# Changing a minibinder against a DUF952 protein

The target is a DUF952 domain-containing protein from Mycobacteriales.

Target sequence: MCRVSRQAGLPDRQARRMYPHSTPKPPVLLHLCSAAEWQAISAEGEHRPDSLGSVGFVHLSTPEQVHLPANRLFAGRTDLVLLHIDPARLTDPVRWEPGLPTDPEAMVFPHLYGPLPAEAVRDVTPYRPGPDGRFAPFDQPT

Starting binder: PPTPSPESFYRNLDDSPQAFELMYELLYHAVRRDRGPDYTPATLSDAEALDVAKDMLARGLAGKGPTAADIEAMAQRLLAYVKAKR

Predicted starting complex, target first:
């Protein structure tokens, strides 16, 4: 299996030339959970969180926005991980929908309308707060 | 005190204000889906907000142990949380 989190042959320099101050769009989506939750997901083969029944979707985030739910719901937690999701391995629709009124204006979040397959997870990284107990946006390596 | 798992909010309700924040987020989305984008849990009547809360919790917890009475009690606690935000 190829290293999905690595961007071999990436046209970074082409994107920079065409859109000189734009950042490359990430091909990865993130799911925030505890390390213990990931162990259960990996063992069961898929993730059906309570939100899937309650509202029909699993919460996902981009790297630039994942700190928002982390800080709102899990400030100071040291047991969190980010599941790096390959969207090409998702078979159910991802819809980009508004979050809460306290989120930045016009920001949309990816909502997966189906269970999250463990096979869609390409990498798992710790997600730790800084010394003040707050999470920063996730900075993807390039 | 331990913060609850994001994925098992029901089992940790009594010990976790973060579980109520998660349930409020879910209720917010359920209200917008059921009633439209101009509605929030705070803008519904108590009876309407309770009805949406009961339905979303029943759907989320189906087959996971909670009885109908457990769902009713949880929805009433979530409604109290909504009213405190007003």
């Amino acid at each position: 299996m190829c290293r999905v989190s690595r961007q071999a042959g990436l046209p970074d320099r082409q994107a920079r030339r065409m859109y000189p101050h734009s950042t490359p769009k990430p091909p990865v989506l993130l799911h925030l959970c505890s390390a213990a939750e990931w162990q259960a997901i990996s063992a069961e083969g898929e993730h059906r969180p309570d939100s899937l029944g309650s509202v029909g979707f699993v919460h996902l985030s981009t790297p630039e926005q994942v700190h928002l739910p982390a800080n709102r719901l899990f400030a100071g937690r040291t047991d969190l991980v980010l599941l790096h999701i390959d969207p090409a391995r998702l078979t159910d629709p991802v819809r980009w929908e508004p979050g809460l009124p306290t989120d930045p204006e016009a920001m949309v979040f990816p909502h997966l309308y189906g269970p999250l397959p463990a096979e869609a997870v390409r990498d798992v990284t710790p997600y730790r707060p800084g010394p003040d107990g707050r999470f920063a946006p996730f900075d993807q390596p390039t | 005190p331990p913060t609850p798992s994001p994925e098992s909010f029901y089992r940790n309700l009594d010990d976790s204000p973060q579980a109520f924040e998660l349930m409020y987020e879910l209720l917010y989305h359920a209200v917008r889906r059921d009633r439209g984008p101009d509605y929030t849990p705070a803008t519904l009547s108590d009876a309407e907000a309770l009805d949406v809360a009961k339905d979303m919790l029943a759907r989320g917890l189906a087959g996971k142990g909670p009885t109908a009475a457990d769902i009713e009690a949880m929805a009433q606690r979530l409604l109290a949380y909504v009213k405190a935000k007003r």

All structures and binding effects here are computed rather than measured, and could be mistaken.

## Glu25Phe

Does binding survive Glu25Phe intact?

Result: No, it is predicted to weaken. In the binder's second helix, Glu25 forms a salt bridge with target Arg72 and a hydrogen bond to His59. Phenylalanine rests against target His59 and Leu100 but makes neither polar interaction, which likely explains the loss. Glu25 stays.

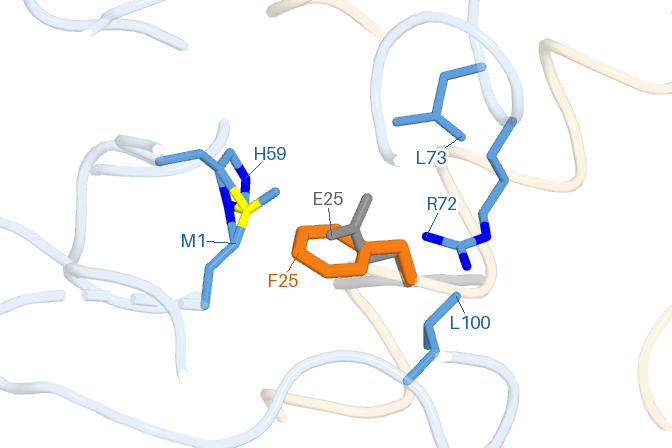
Glu25Phe near target His59, Arg72 and Leu100, with the old side chain gray, the new one orange and target residues blue. The close-ups each come from a single predicted structure, whose polar contacts are dashed; some don't hold up in repeat predictions, and the text doesn't count them.

## Ser5Arg

With Ser5Arg in the binder, would the complex be more or less stable?

Result: About equally stable, as modelled. This loop position trades a hydrogen bond to target Glu37 for a salt bridge with target Glu44, apparently an even exchange. The working design keeps serine.

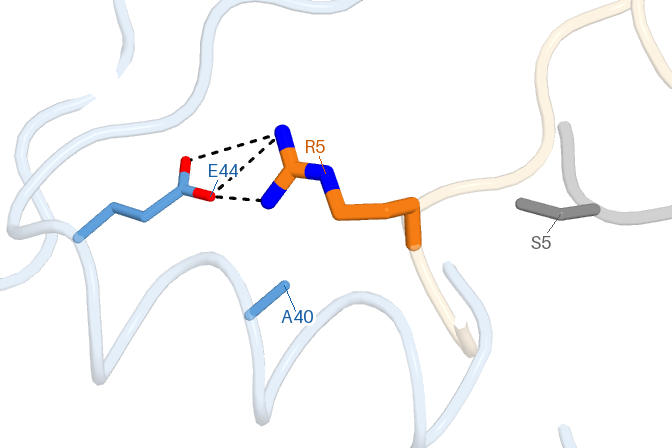
Ser5Arg near target Ala40 and Glu44, with the old binder overlaid on the new pose.

## Arg33Ile

Should we expect Arg33Ile to bind less well than the working design?

Result: No, comparable binding is expected. Arg33, in the second helix, hydrogen-bonds to the backbone of target Val55, whereas isoleucine packs against that residue. Binder Arg59 gains a hydrogen bond to target Ser54's backbone, perhaps compensating. The change is not kept.

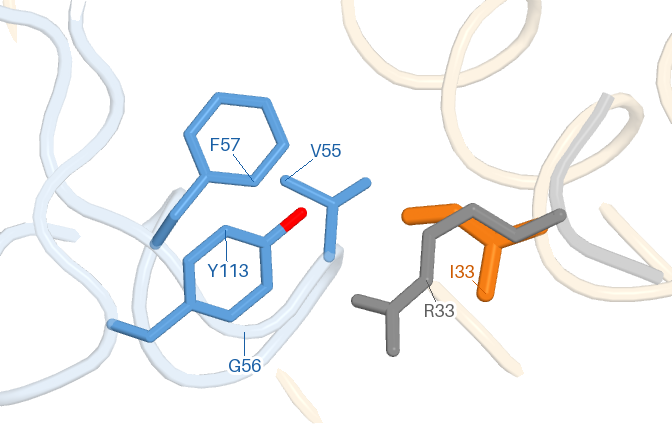
Arg33Ile beside target Val55, Gly56 and Phe57.

## Leu26Pro/His29Thr

Is binding better after Leu26Pro/His29Thr?

Result: No, it is predicted to be far worse. Binder Leu26 normally lies against target Ser51 and Val55, and binder His29 against Phe57 and Gly99. The variant cannot be placed reliably on the target. Proline may disrupt the second helix, though the changes are not tested separately. Both are dropped.

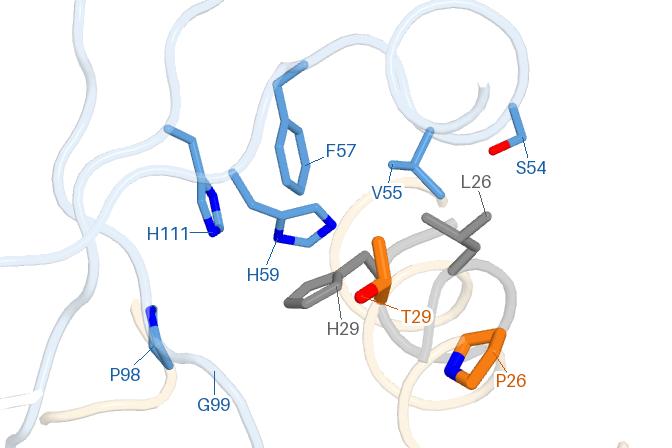
Leu26Pro/His29Thr with target Val55, Phe57, His59 and Gly99.

## Glu25Ser/Arg33Lys

Is Glu25Ser/Arg33Lys a gain, a loss or neutral for binding?

Result: A large predicted loss. Lysine preserves the hydrogen bond to target Val55's backbone, while serine still touches target Leu100 but loses the bonds to Arg72 and His59. That echoes Glu25Phe, although lysine may contribute too. Neither is kept.

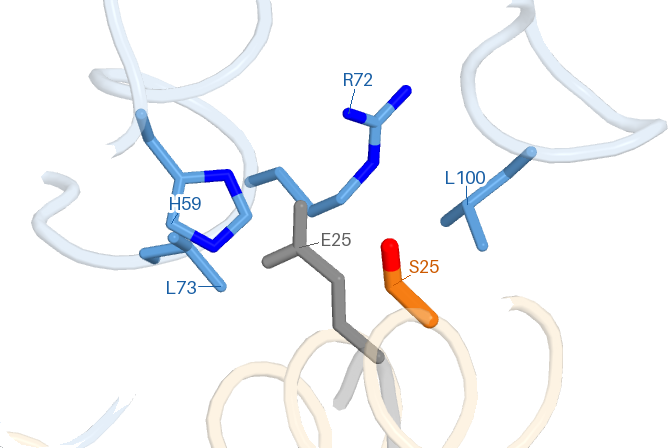
Glu25Ser near target His59, Arg72 and Leu100.

## Phe9Ile/Leu26Phe

Does binding come through Phe9Ile/Leu26Phe intact?

Result: No, predicted binding weakens. In the first helix, Ile9 packs against target Asp50, which Phe9 only grazed. Binder Phe26 keeps target Ser51 and reaches Asp50 and His59, but leaves Val55. Added contact evidently need not mean a better fit, and the pair is discarded.

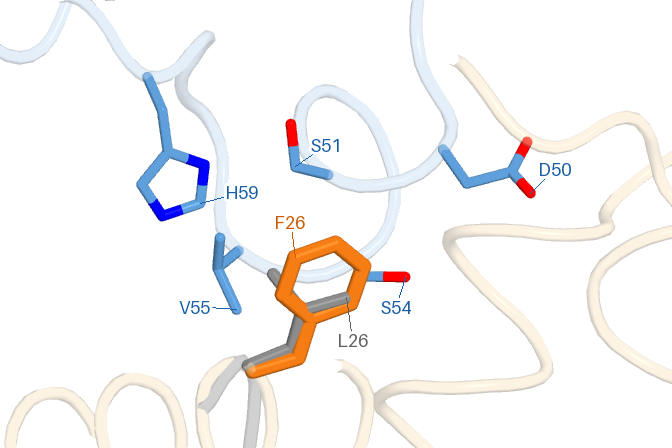
Leu26Phe among target Asp50, Ser51, Val55 and His59.

## Thr3Ile

Would Thr3Ile make the complex more or less stable?

Result: About equally stable in the prediction. In the binder's opening loop, threonine leans on target Arg77. Isoleucine also reaches target Ser34 and Phe74, with no evident benefit, so Thr3 remains.

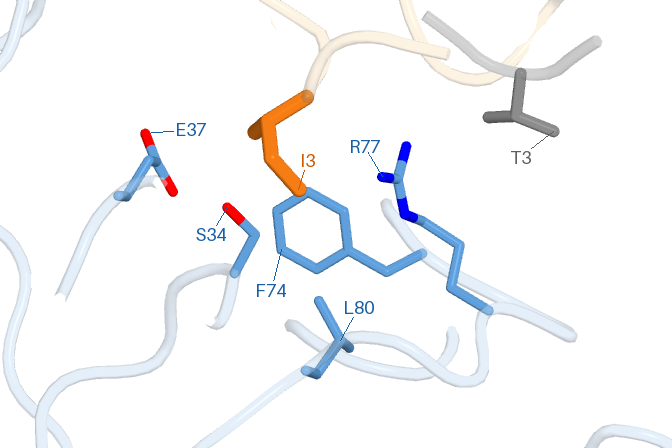
Thr3Ile near target Ser34, Phe74 and Arg77, with the old binder overlaid on the new pose.

## Arg59Gln

Would one anticipate weaker binding from Arg59Gln?

Result: Yes, weaker binding is predicted. Both side chains, on the third helix, only brush target Gly53 and Ser54, so the contacts do not explain the decline. Arg59 stays.

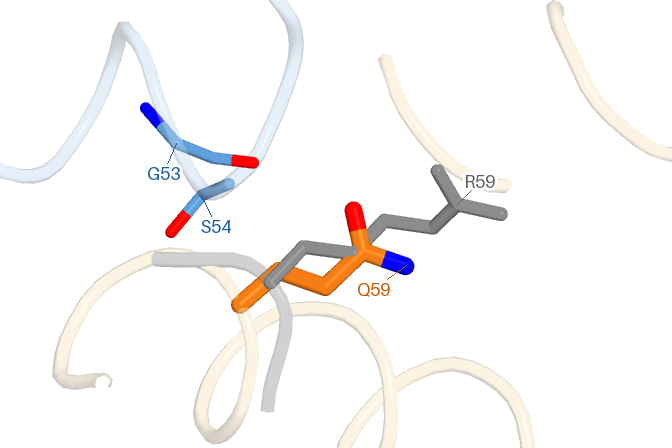
Arg59Gln beside target Gly53 and Ser54.

## Pro6Ile

Does Pro6Ile improve binding, or not?

Result: Yes, predicted binding improves. In the first helix, Pro6 sits against target Phe74. Isoleucine instead packs against target Asp50 and hydrogen-bonds to it through the binder's backbone. Proline lacks a backbone NH, so gaining one may be the advantage. Ile6 joins the working design.

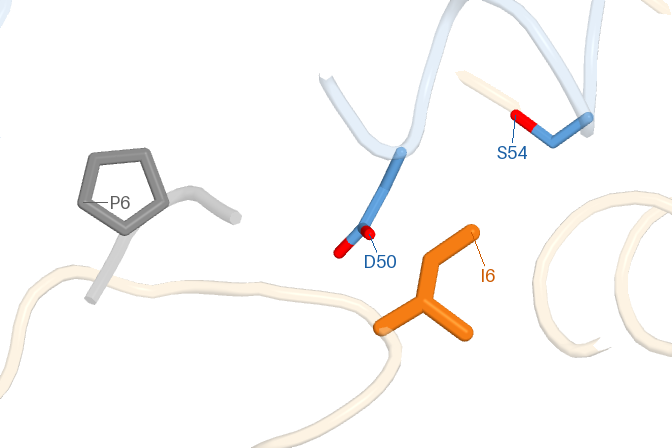
Pro6Ile near target Asp50 and Ser54, with the old binder overlaid on the new pose.

## Gln18Thr/Arg59Met

Does Gln18Thr/Arg59Met count as gain, loss or neutral?

Result: A large computed loss. Position 18, in the second helix, still meets target Leu73, and position 59 still skims target Gly53 and Ser54. These contacts offer no clear cause, and neither change is retained.

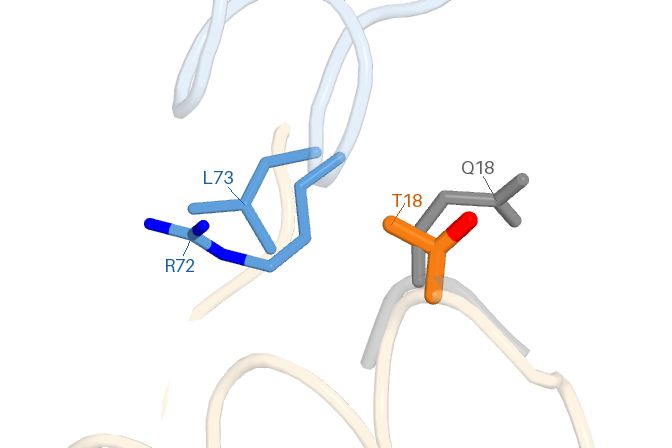
Gln18Thr beside target Arg72 and Leu73.

## Leu22Phe

Does binding hold up under Leu22Phe?

Result: Yes, and it is predicted to improve. This second-helix position keeps its contact with target Leu73 and now reaches Asp50, while binder Met56 gains contact with target Val55. The larger ring plausibly fills space that leucine leaves open. Phe22 is carried forward.

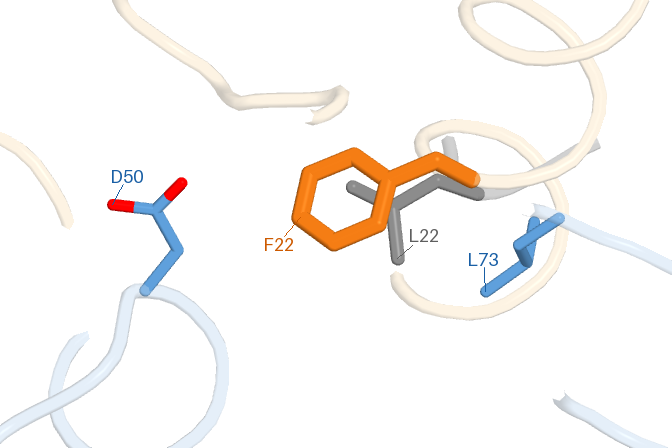
Leu22Phe with target Asp50 and Leu73.

## Gln18Asp

If Gln18Asp goes in, is the complex more or less stable?

Result: Much less stable, by prediction. Glutamine packs against target Leu73, but the shorter, charged aspartate hardly reaches it. Binder Phe22 also loses Leu73, and Thr3 loses a hydrogen bond to target Arg77, though its loop finds new bonds. A carboxylate probably suits this greasy patch poorly. Gln18 stays.

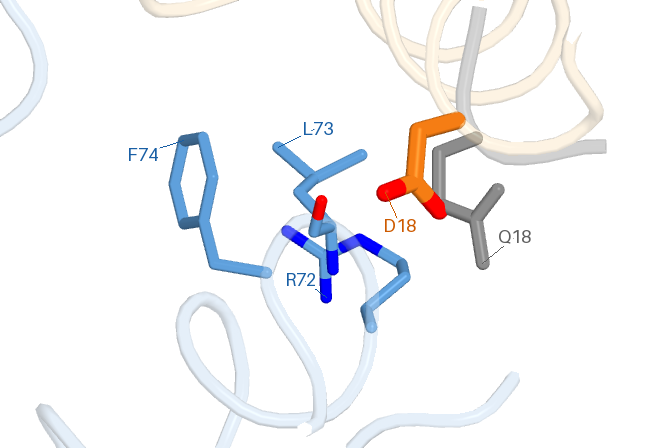
Gln18Asp near target Arg72, Leu73 and Phe74.

## Ile6Asn/Ala30Tyr

Should Ile6Asn/Ala30Tyr bind less well than the working design?

Result: Yes, far weaker binding is expected. Binder Asn6 leaves target Asp50 for a backbone hydrogen bond to Glu37, and Tyr30, in the second helix, presses on target Val55, which alanine scarcely reached. The binder shifts, separating its Phe22 from target Asp50 and its Glu25 from target His59. Either change could be responsible, and both are dropped.

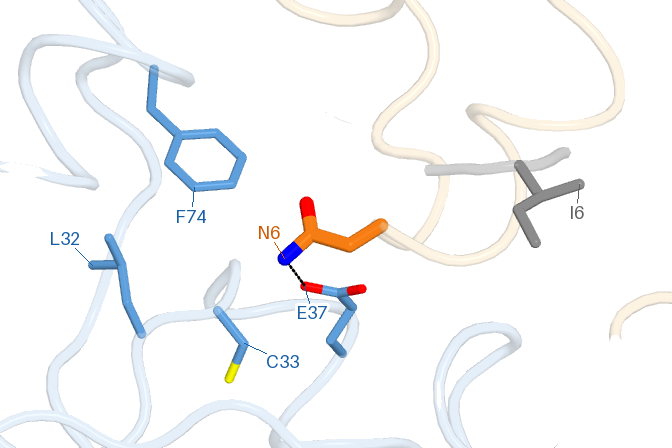
Ile6Asn near target Glu37 and Phe74, with the old binder overlaid on the new pose.

## Gln18His/Glu25Asp

Is binding better with Gln18His/Glu25Asp?

Result: No, modelled binding is worse. Histidine maintains contact with target Leu73. Aspartate holds the salt bridge to target Arg72 but loses His59 and Leu100. Reach may therefore matter alongside charge, though histidine's effect is not isolated. Neither is adopted.

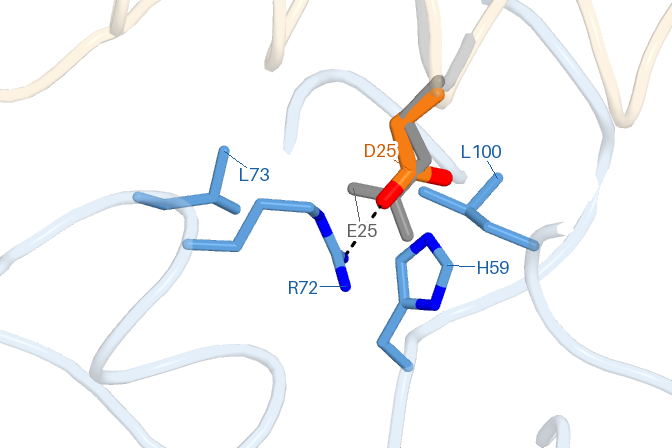
Glu25Asp near target His59, Arg72 and Leu100.

## Tyr10Trp/Leu13Gly

Gain, loss or neutral: which is Tyr10Trp/Leu13Gly?

Result: A predicted gain. Neither position, in the first helix and the following loop, touches the target consistently before or after, so contacts cannot explain it. Tryptophan's bulk or glycine's flexibility might help the binder's own fold. Both enter the working design.

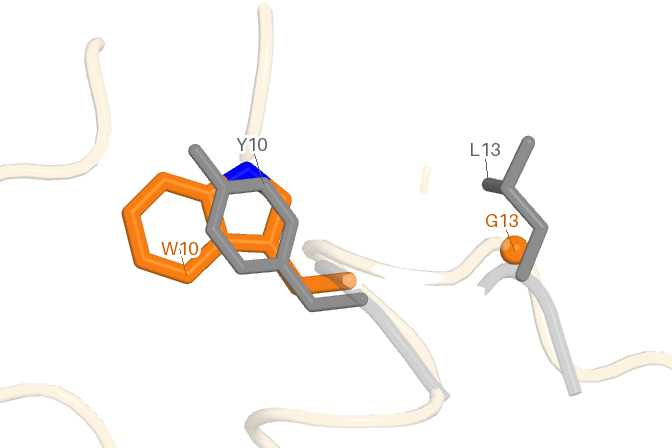
Tyr10Trp/Leu13Gly, with no target residue near enough to draw.

## Thr3Ser

Would the complex be more or less stable with Thr3Ser?

Result: Its predicted stability is about the same. Both loop residues carry a hydroxyl and hydrogen-bond to target Arg77, suggesting threonine's methyl group is dispensable. Thr3 stays.

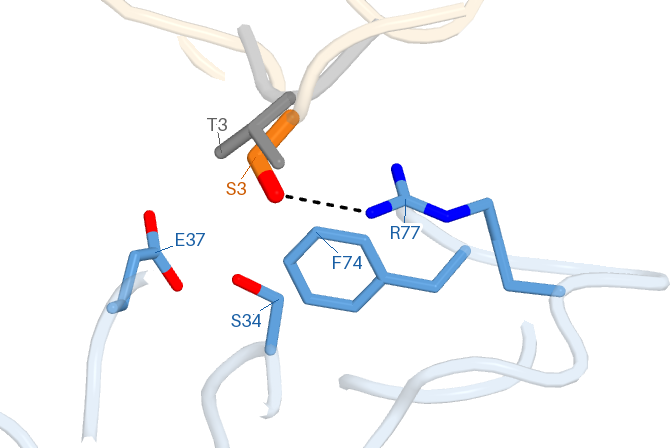
Thr3Ser near target Ser34, Glu37, Phe74 and Arg77.

## What this target wants from a binder

The best design carries Pro6Ile/Tyr10Trp/Leu13Gly/Leu22Phe. It is predicted to bind far better than the starting binder, with a confidently modelled interface.

Final sequence: PPTPSIESFWRNGDDSPQAFEFMYELLYHAVRRDRGPDYTPATLSDAEALDVAKDMLARGLAGKGPTAADIEAMAQRLLAYVKAKR

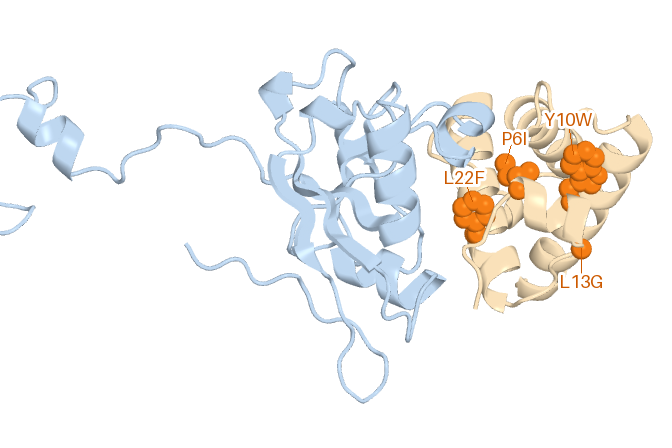
The final complex, with the target pale blue, the binder pale orange and changed side chains as orange spheres.

The predictions favor an interface carried by the binder's second helix. Glu25 supplies both the charge for target Arg72 and the length to reach His59 and Leu100. Uncharged Gln18 and aromatic Phe22 cover target Leu73, while Phe22 and the first helix's Ile6 meet target Asp50. Further along, binder Leu26 fits against target Ser51, and the rings of binder Tyr28 and His29 meet the target loops around Leu100 and Phe57, though none of these three is tested alone.

Binder positions 3 and 33 tolerate either hydrogen bonding or hydrophobic packing. The predictions also favor Arg59 and the Trp10/Gly13 pair, despite little or no target contact. They disfavor replacing Glu25 or putting aspartate at 18 and, on the evidence of paired changes only, proline within the second helix or bulky rings at 26 and 30.